# Mutating a minibinder against a DUF1801 protein

The target is a DUF1801 domain-containing protein from Bacteroidota.

Target sequence: MAGTANKTVETAENAFDFIRTVVNDTRREDSLRLIAIIRSETGLEPRMWGTNIVGFGRYHYRYDSGHEGDAPRIGFSPRKHELVLYLAADFEGRAALLHDLGRHRSGKACVYLKKLADADEQVLRKMIAATVDWTRKHYPEGDR

Starting binder sequence: SEEEKAMKKLAKKFVKEFDDAGNDDDAMKEVIKKAAKVVKKLAKKFGKSPKDIVEELNFAMYQEGSEFDDDALKELYKELQ

This is the structural model for those sequences.
Amino acid sequence: MAGTANKTVETAENAFDFIRTVVNDTRREDSLRLIAIIRSETGLEPRMWGTNIVGFGRYHYRYDSGHEGDAPRIGFSPRKHELVLYLAADFEGRAALLHDLGRHRSGKACVYLKKLADADEQVLRKMIAATVDWTRKHYPEGDR
Amino acid sequence: SEEEKAMKKLAKKFVKEFDDAGNDDDAMKEVIKKAAKVVKKLAKKFGKSPKDIVEELNFAMYQEGSEFDDDALKELYKELQ
Repeated sequence: MAGTANKTVETAENAFDFIRTVVNDTRREDSLRLIAIIRSETGLEPRMWGTNIVGFGRYHYRYDSGHEGDAPRIGFSPRKHELVLYLAADFEGRAALLHDLGRHRSGKACVYLKKLADADEQVLRKMIAATVDWTRKHYPEGDR
Repeated sequence: SEEEKAMKKLAKKFVKEFDDAGNDDDAMKEVIKKAAKVVKKLAKKFGKSPKDIVEELNFAMYQEGSEFDDDALKELYKELQ
């Protein structure tokens, strides 16, 4: 599941202003690079979600449980020790791309990188594109 | 609901604890043991399987910006057996 649920909402805060507050030099520089990579692959502009998530795009989800809300199609958060990437869980070929990504940890959807240099950038770009393509296919009404 | 409020509170706690642990394997093991204790307690309290509670907690954590990674989930389920 890409993005965050209905309790983390898009804000008017500037994503670059937030990134400027990231104390760790590598994480700050990696965050700026991630923005450039995601913008290049998707054509989407960064927006803040909650206090610390840089998200791209927007869609509305509604679960069978009745829970609903808005989420970014893709995003990331510079955390204390690592970058958290919010990618889709279910795009075709995800396991193979993760195998080739380089040093990381991952869960159902999140991918954790200590630094961008640990990852093969072309593999990362493929995962980013696949994430946004998957969400556009499943949630075509978003982004306006 | 009481369950949703409990999950949100615990999710915030564990997201912070996992973030603080980073790559420290011993700290990560301690966070996982703590999570297992909480899962067992909530499973009994709400009459649900530990697996259902783990899934609810992990989803609530995802709403707070994180989740258990695959290795952490494997270790968590080992602790629950």

Nothing here is measured; every structure and every effect on binding is a computed prediction.

(1) Set against the starting design, E67R is predicted to bind far less well. The binder's loop residue E67 lies against target G107, K108 and C110 and hydrogen-bonds to the backbone of K108, A109 and C110, while its own backbone bonds to target Y112. With arginine, the binder cannot be placed reliably, probably because a long, positive donor is a poor substitute for a carboxylate acceptor.

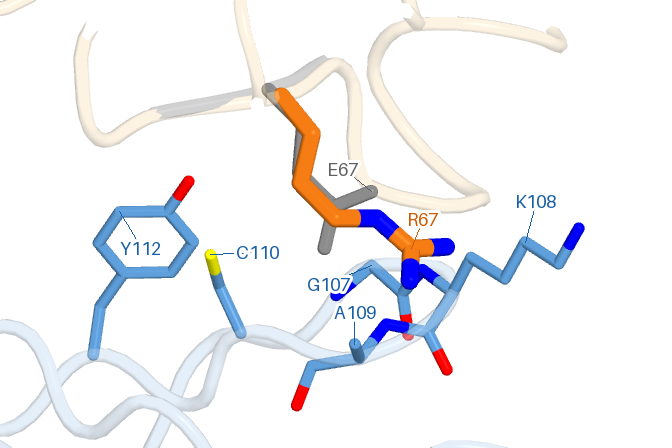
E67R laid onto the earlier pose, with the old side chain gray, the new one orange, and target G107, K108, A109, C110 and Y112 blue. These views use one predicted model apiece and draw its polar contacts as dashes; some don't hold up in repeat predictions, and the text doesn't count them.

(2) The predicted effect of D19F on affinity is strongly detrimental. D19, in the binder's first helix, hydrogen-bonds to the backbone of target K80. A phenyl ring cannot make that bond and adds bulk at a polar spot, which may be why no convincing complex emerges.

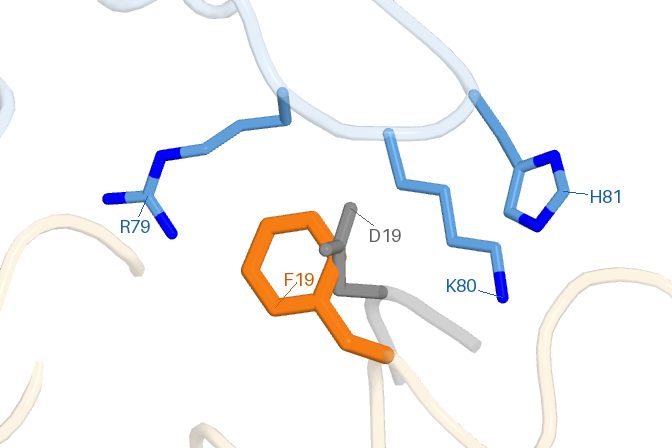
D19F beside target R79, K80 and H81.

(3) For Y62R with D69N, the computed affinity declines sharply. Binder Y62, in helix 3, rests against target M1 through G3, A109 and C110, and bonds to the backbone of M1 and G3. In the following binder loop, D69 forms a salt bridge with target R105 and touches S106. The double mutant has no dependable binding mode, and this design cannot separate the two effects.

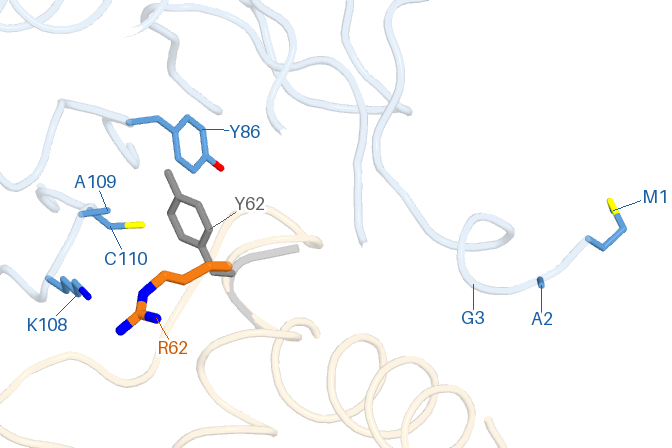
Y62R among target M1, A2, G3, Y86 and K108 through C110.

(4) Once E67Q is made, the binder is expected to grip more loosely than the starting design. Glutamine keeps the same contacts with target G107 through C110 and Y112, so these do not explain the drop. The likely difference is charge, since a neutral amide generally accepts weaker hydrogen bonds from backbone NH groups than a carboxylate does.

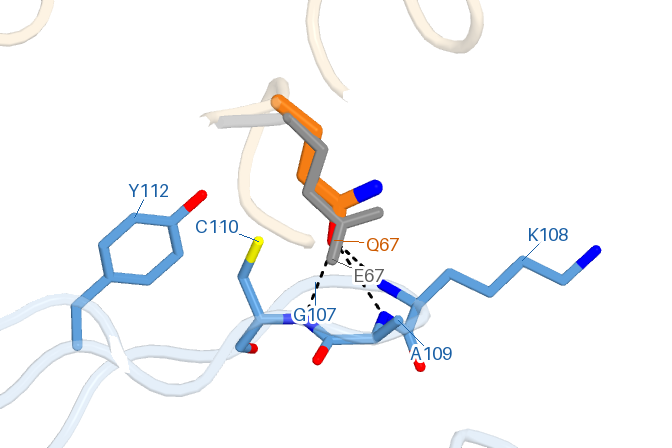
E67Q with target G107 through C110 and Y112.

(5) Compared with the starting design, E67V shows far inferior predicted binding, and its placement is uncertain. Valine is short, branched and nonpolar, with no means of replacing the glutamate's hydrogen bonds to the target backbone at K108 through C110.

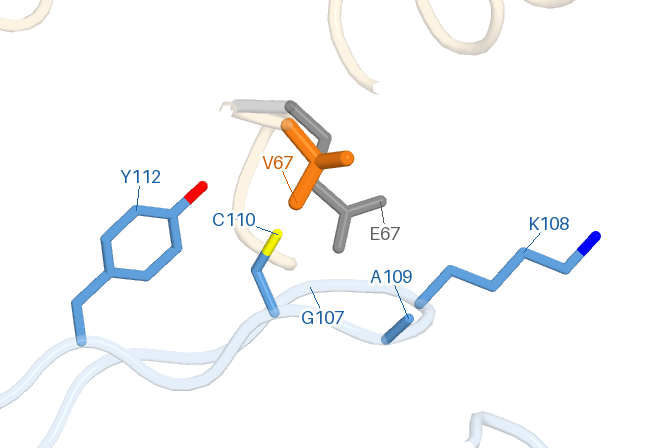
E67V laid onto the earlier pose, near target G107 through C110 and Y112.

(6) Together, Y62R and S66R have a beneficial effect on predicted affinity. Binder R62 gives up the tyrosine's contacts and leans on target K108. In the binder's loop, S66 hydrogen-bonds to target Y112, whereas R66 lies against that ring and forms a salt bridge with target E82, despite the like charge of target R105 nearby. Binder D19 trades its bond to target K80 for a salt bridge with target R79, which also gains a bond to the backbone of binder E64. The bridge to E82 plausibly helps, though neither mutation is tested alone. Both are carried forward in the best design so far.

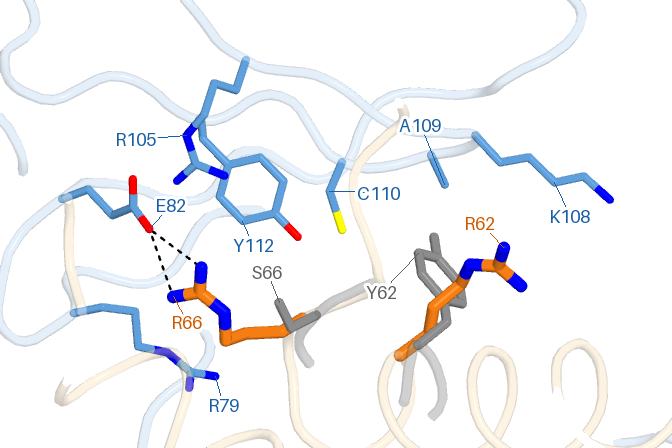
Y62R and S66R with target R79, E82, R105, K108 and Y112.

(7) With N23Y, the modelled affinity improves. In the loop after the binder's first helix, N23 touches only target K114. The tyrosine spans target H81, E82 and K114, and hydrogen-bonds to E82 and the backbone of K114. A broad ring with a polar tip seems well suited to covering this patch while satisfying its polar groups. N23Y joins the best design so far.

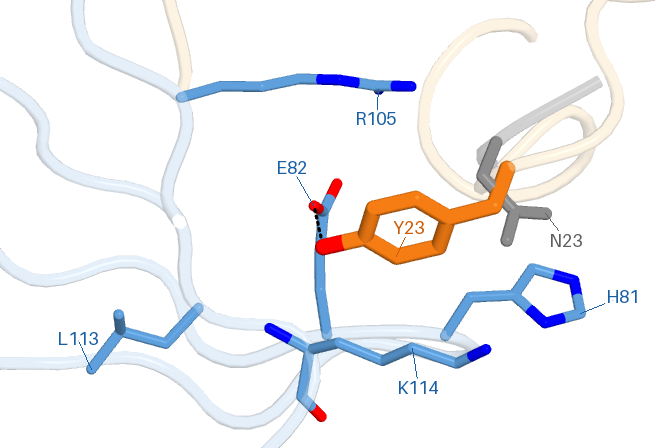
N23Y beside target H81, E82, L113 and K114.

(8) After Y23K, the binder is predicted to hold the target far more loosely than the best design so far. The lysine only grazes target K114, losing the ring's contacts and hydrogen bonds, and its like charge is probably unwelcome there. Backbone bonds from binder D20 to target H81 and from binder G65 to target R79 also disappear. A new bond between binder E56 and target H67 evidently does not compensate.

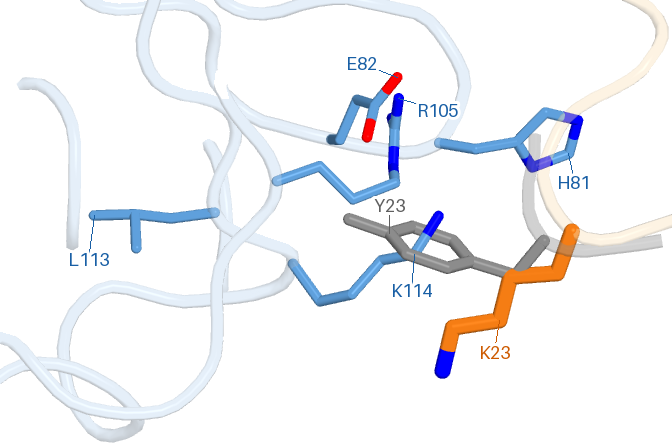
Y23K beside target H81, E82, L113 and K114.

(9) Set against the best design so far, D19E is inferior in predicted binding. Either acid contacts target R79 and forms a salt bridge with it, but the neighbouring binder D20 now loses its backbone bond to target H81. The extra methylene may nudge this end of helix 1 out of position.

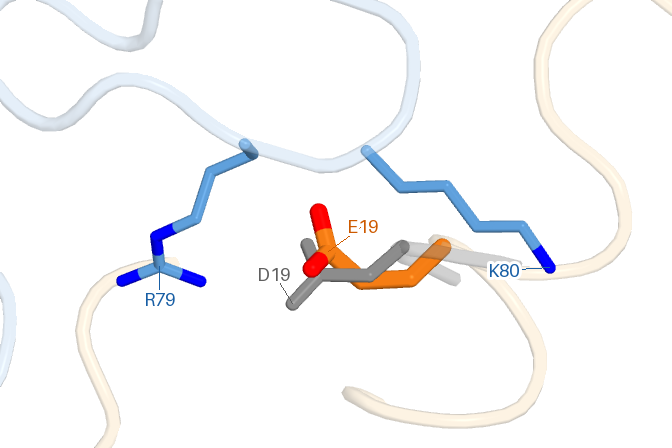
D19E with target R79 and K80.

(10) The computed effect of E4F plus D19E on affinity is strongly detrimental. In helix 1, binder E4 only brushes target M1, and F4 finds no lasting partner. Binder E19 keeps the bridge to target R79 and takes over the backbone bond to target H81 from D20, while binder F59 loses contact with target H67. The drop exceeds that of D19E alone, suggesting that F4 adds a cost, though its own contacts do not show why.

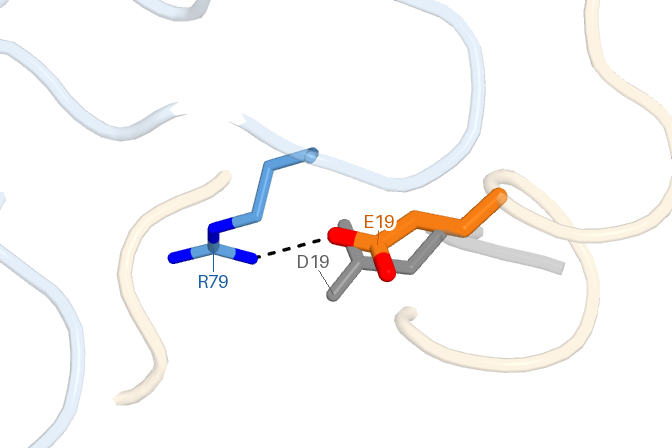
D19E next to target R79.

(11) For G65S, predicted affinity falls steeply. The backbone of G65, in the binder's loop, hydrogen-bonds to target R79 and Y86. Serine retains the R79 bond, adds another through its side chain and touches target I53. However, the Y86 bond is lost, as is the one from binder E64 to R79. The loop probably needs glycine's small size or conformational freedom to present its backbone.

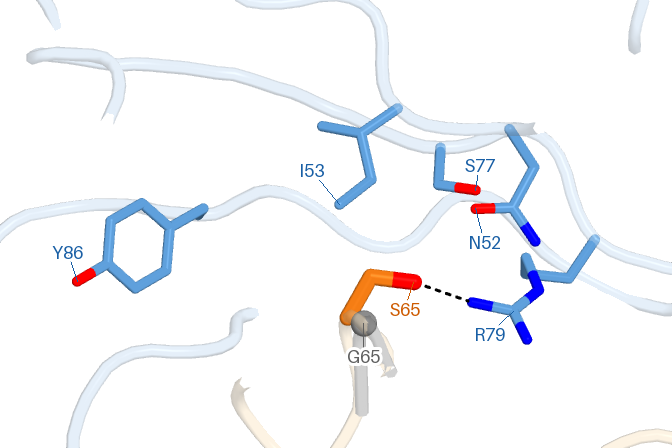
G65S among target I53, R79 and Y86.

(12) Once E67T is made, the expected grip is far looser than that of the best design so far. Threonine keeps the backbone bond to target Y112 and adds a side-chain bond to it, but loses all of the glutamate's contacts with target G107 through C110. Binder D69 also comes away from target S106. Threonine appears too short, and a nearer hydrogen-bond partner seems a poor exchange.

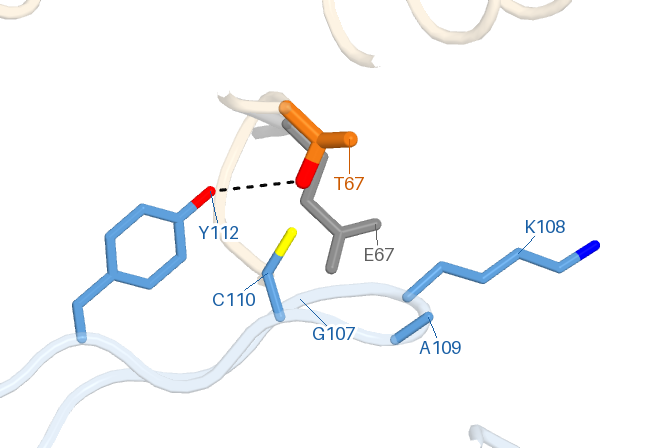
E67T with target G107 through C110 and Y112.

(13) Compared with the best design so far, D20Y with Y23H is predicted to bind less well. In helix 1, binder Y20 keeps the backbone bond to target H81 but loses the salt bridge to K80. Binder H23 still covers target H81, E82 and K114, but bonds to the backbone of H81 in place of the tyrosine's bonds to E82 and K114. Either mutation, or both, could be responsible.

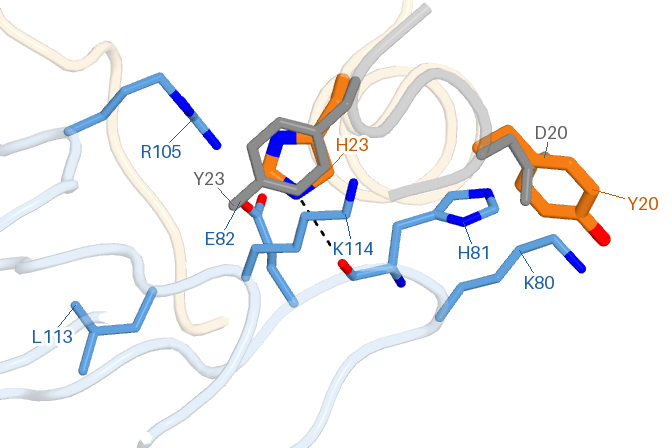
D20Y and Y23H near target K80, H81, E82 and K114.

(14) Combining E64I with E67S is very detrimental to modelled affinity. Binder E64, in helix 3, bonds to target R79 through its backbone, which isoleucine could in principle still do. Serine, though, lacks the reach and charge that E67 brings to target K108 through C110. No reliable complex is obtained. The earlier mutations at 67 make E67S the likelier cause, without clearing E64I.

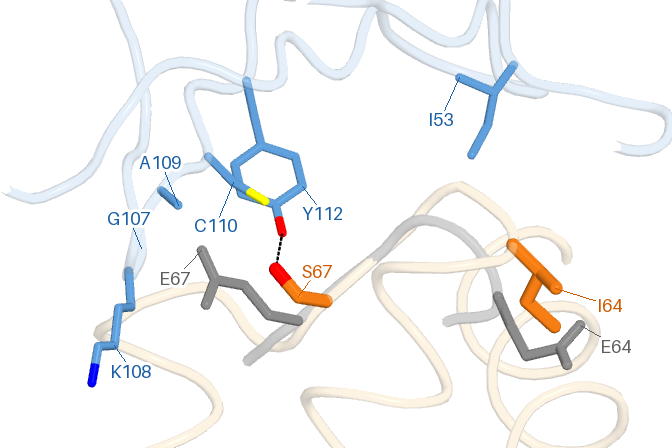
E64I and E67S with target I53, G107 through C110 and Y112.

(15) For K8R, the predicted affinity holds about steady. Binder K8, in helix 1, makes only glancing contact with target K7, and the arginine settles against target N6. This looks like a peripheral position where either long, basic side chain will do. The mutation is not kept.

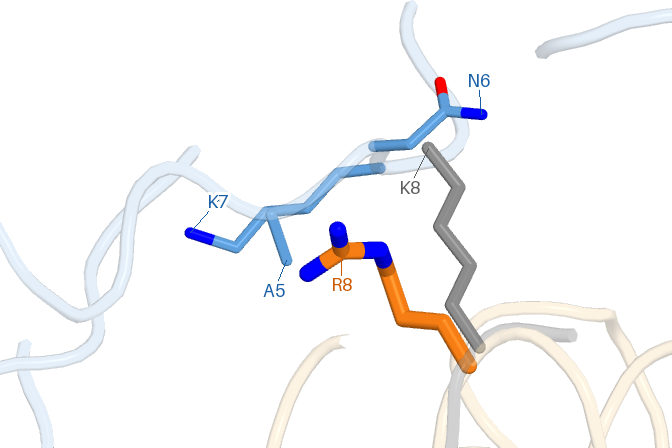
K8R beside target A5, N6 and K7.

(16) With G65F and D69L in place, the binder is expected to grip far more loosely than the best design so far, and its position on the target is unresolved. A ring at binder 65 could crowd the backbone's approach to target R79 and Y86. Leucine meanwhile replaces an acid that sits against target R105, S106 and Y112. Both loop mutations are plausible causes.

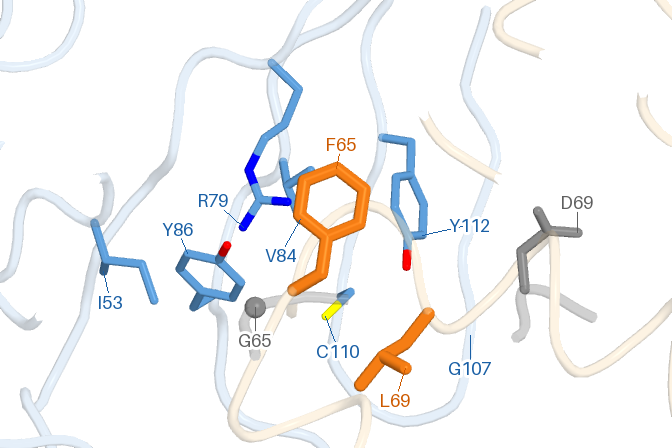
G65F and D69L laid onto the earlier pose, near target I53, R79, V84, Y86 and Y112.

(17) Set against the best design so far, D25M with D69A gives inferior predicted binding. Binder D25, in helix 2, has no consistent target contact, whereas M25 meets the target's Y61, R62 and Y63. Binder A69 loses the aspartate's contacts with target R105, S106 and Y112. The whole binder docks differently, so the methionine's contacts belong to another arrangement, and the decline cannot be assigned to one mutation.

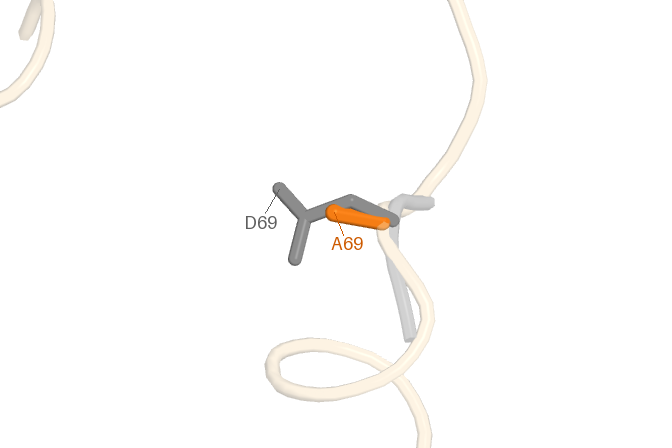
D69A with the old binder laid onto the new pose and no target residue close enough to draw.

The best design overall is design 7, which carries N23Y, Y62R and S66R and is predicted to bind far better than the start.

Final binder sequence: SEEEKAMKKLAKKFVKEFDDAGYDDDAMKEVIKKAAKVVKKLAKKFGKSPKDIVEELNFAMRQEGREFDDDALKELYKELQ

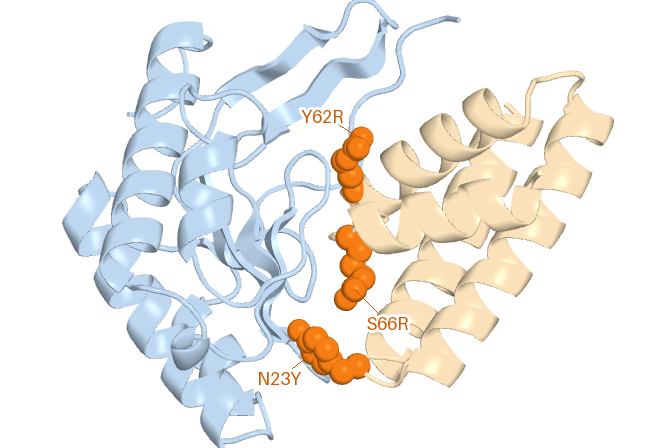
The final complex, with the target pale blue, the binder pale orange, and the N23Y, Y62R and S66R side chains as orange spheres.

The predictions favor a binder anchored by the loop after helix 3. Position 67 calls for glutamate, apparently for both its reach and its charge at the target backbone of K108 through C110. Glutamine costs predicted affinity, and arginine, valine and threonine cost much more. Glycine is preferred at 65, where the binder's backbone meets target R79 and Y86. Arginine at 66, favored together with R62, reaches target E82 and Y112. Aspartate is the safer choice at 69, beside target R105, although it is never changed alone.

A second patch engages target R79 through E82 and K114. Here the predictions favor the short acid D19 facing R79, probably an acid at 20 facing K80, and tyrosine at 23 to supply both surface contact and hydrogen bonds. They argue against lengthening D19 or making it aromatic, placing lysine at 23, adding a side chain at 65, and replacing E67.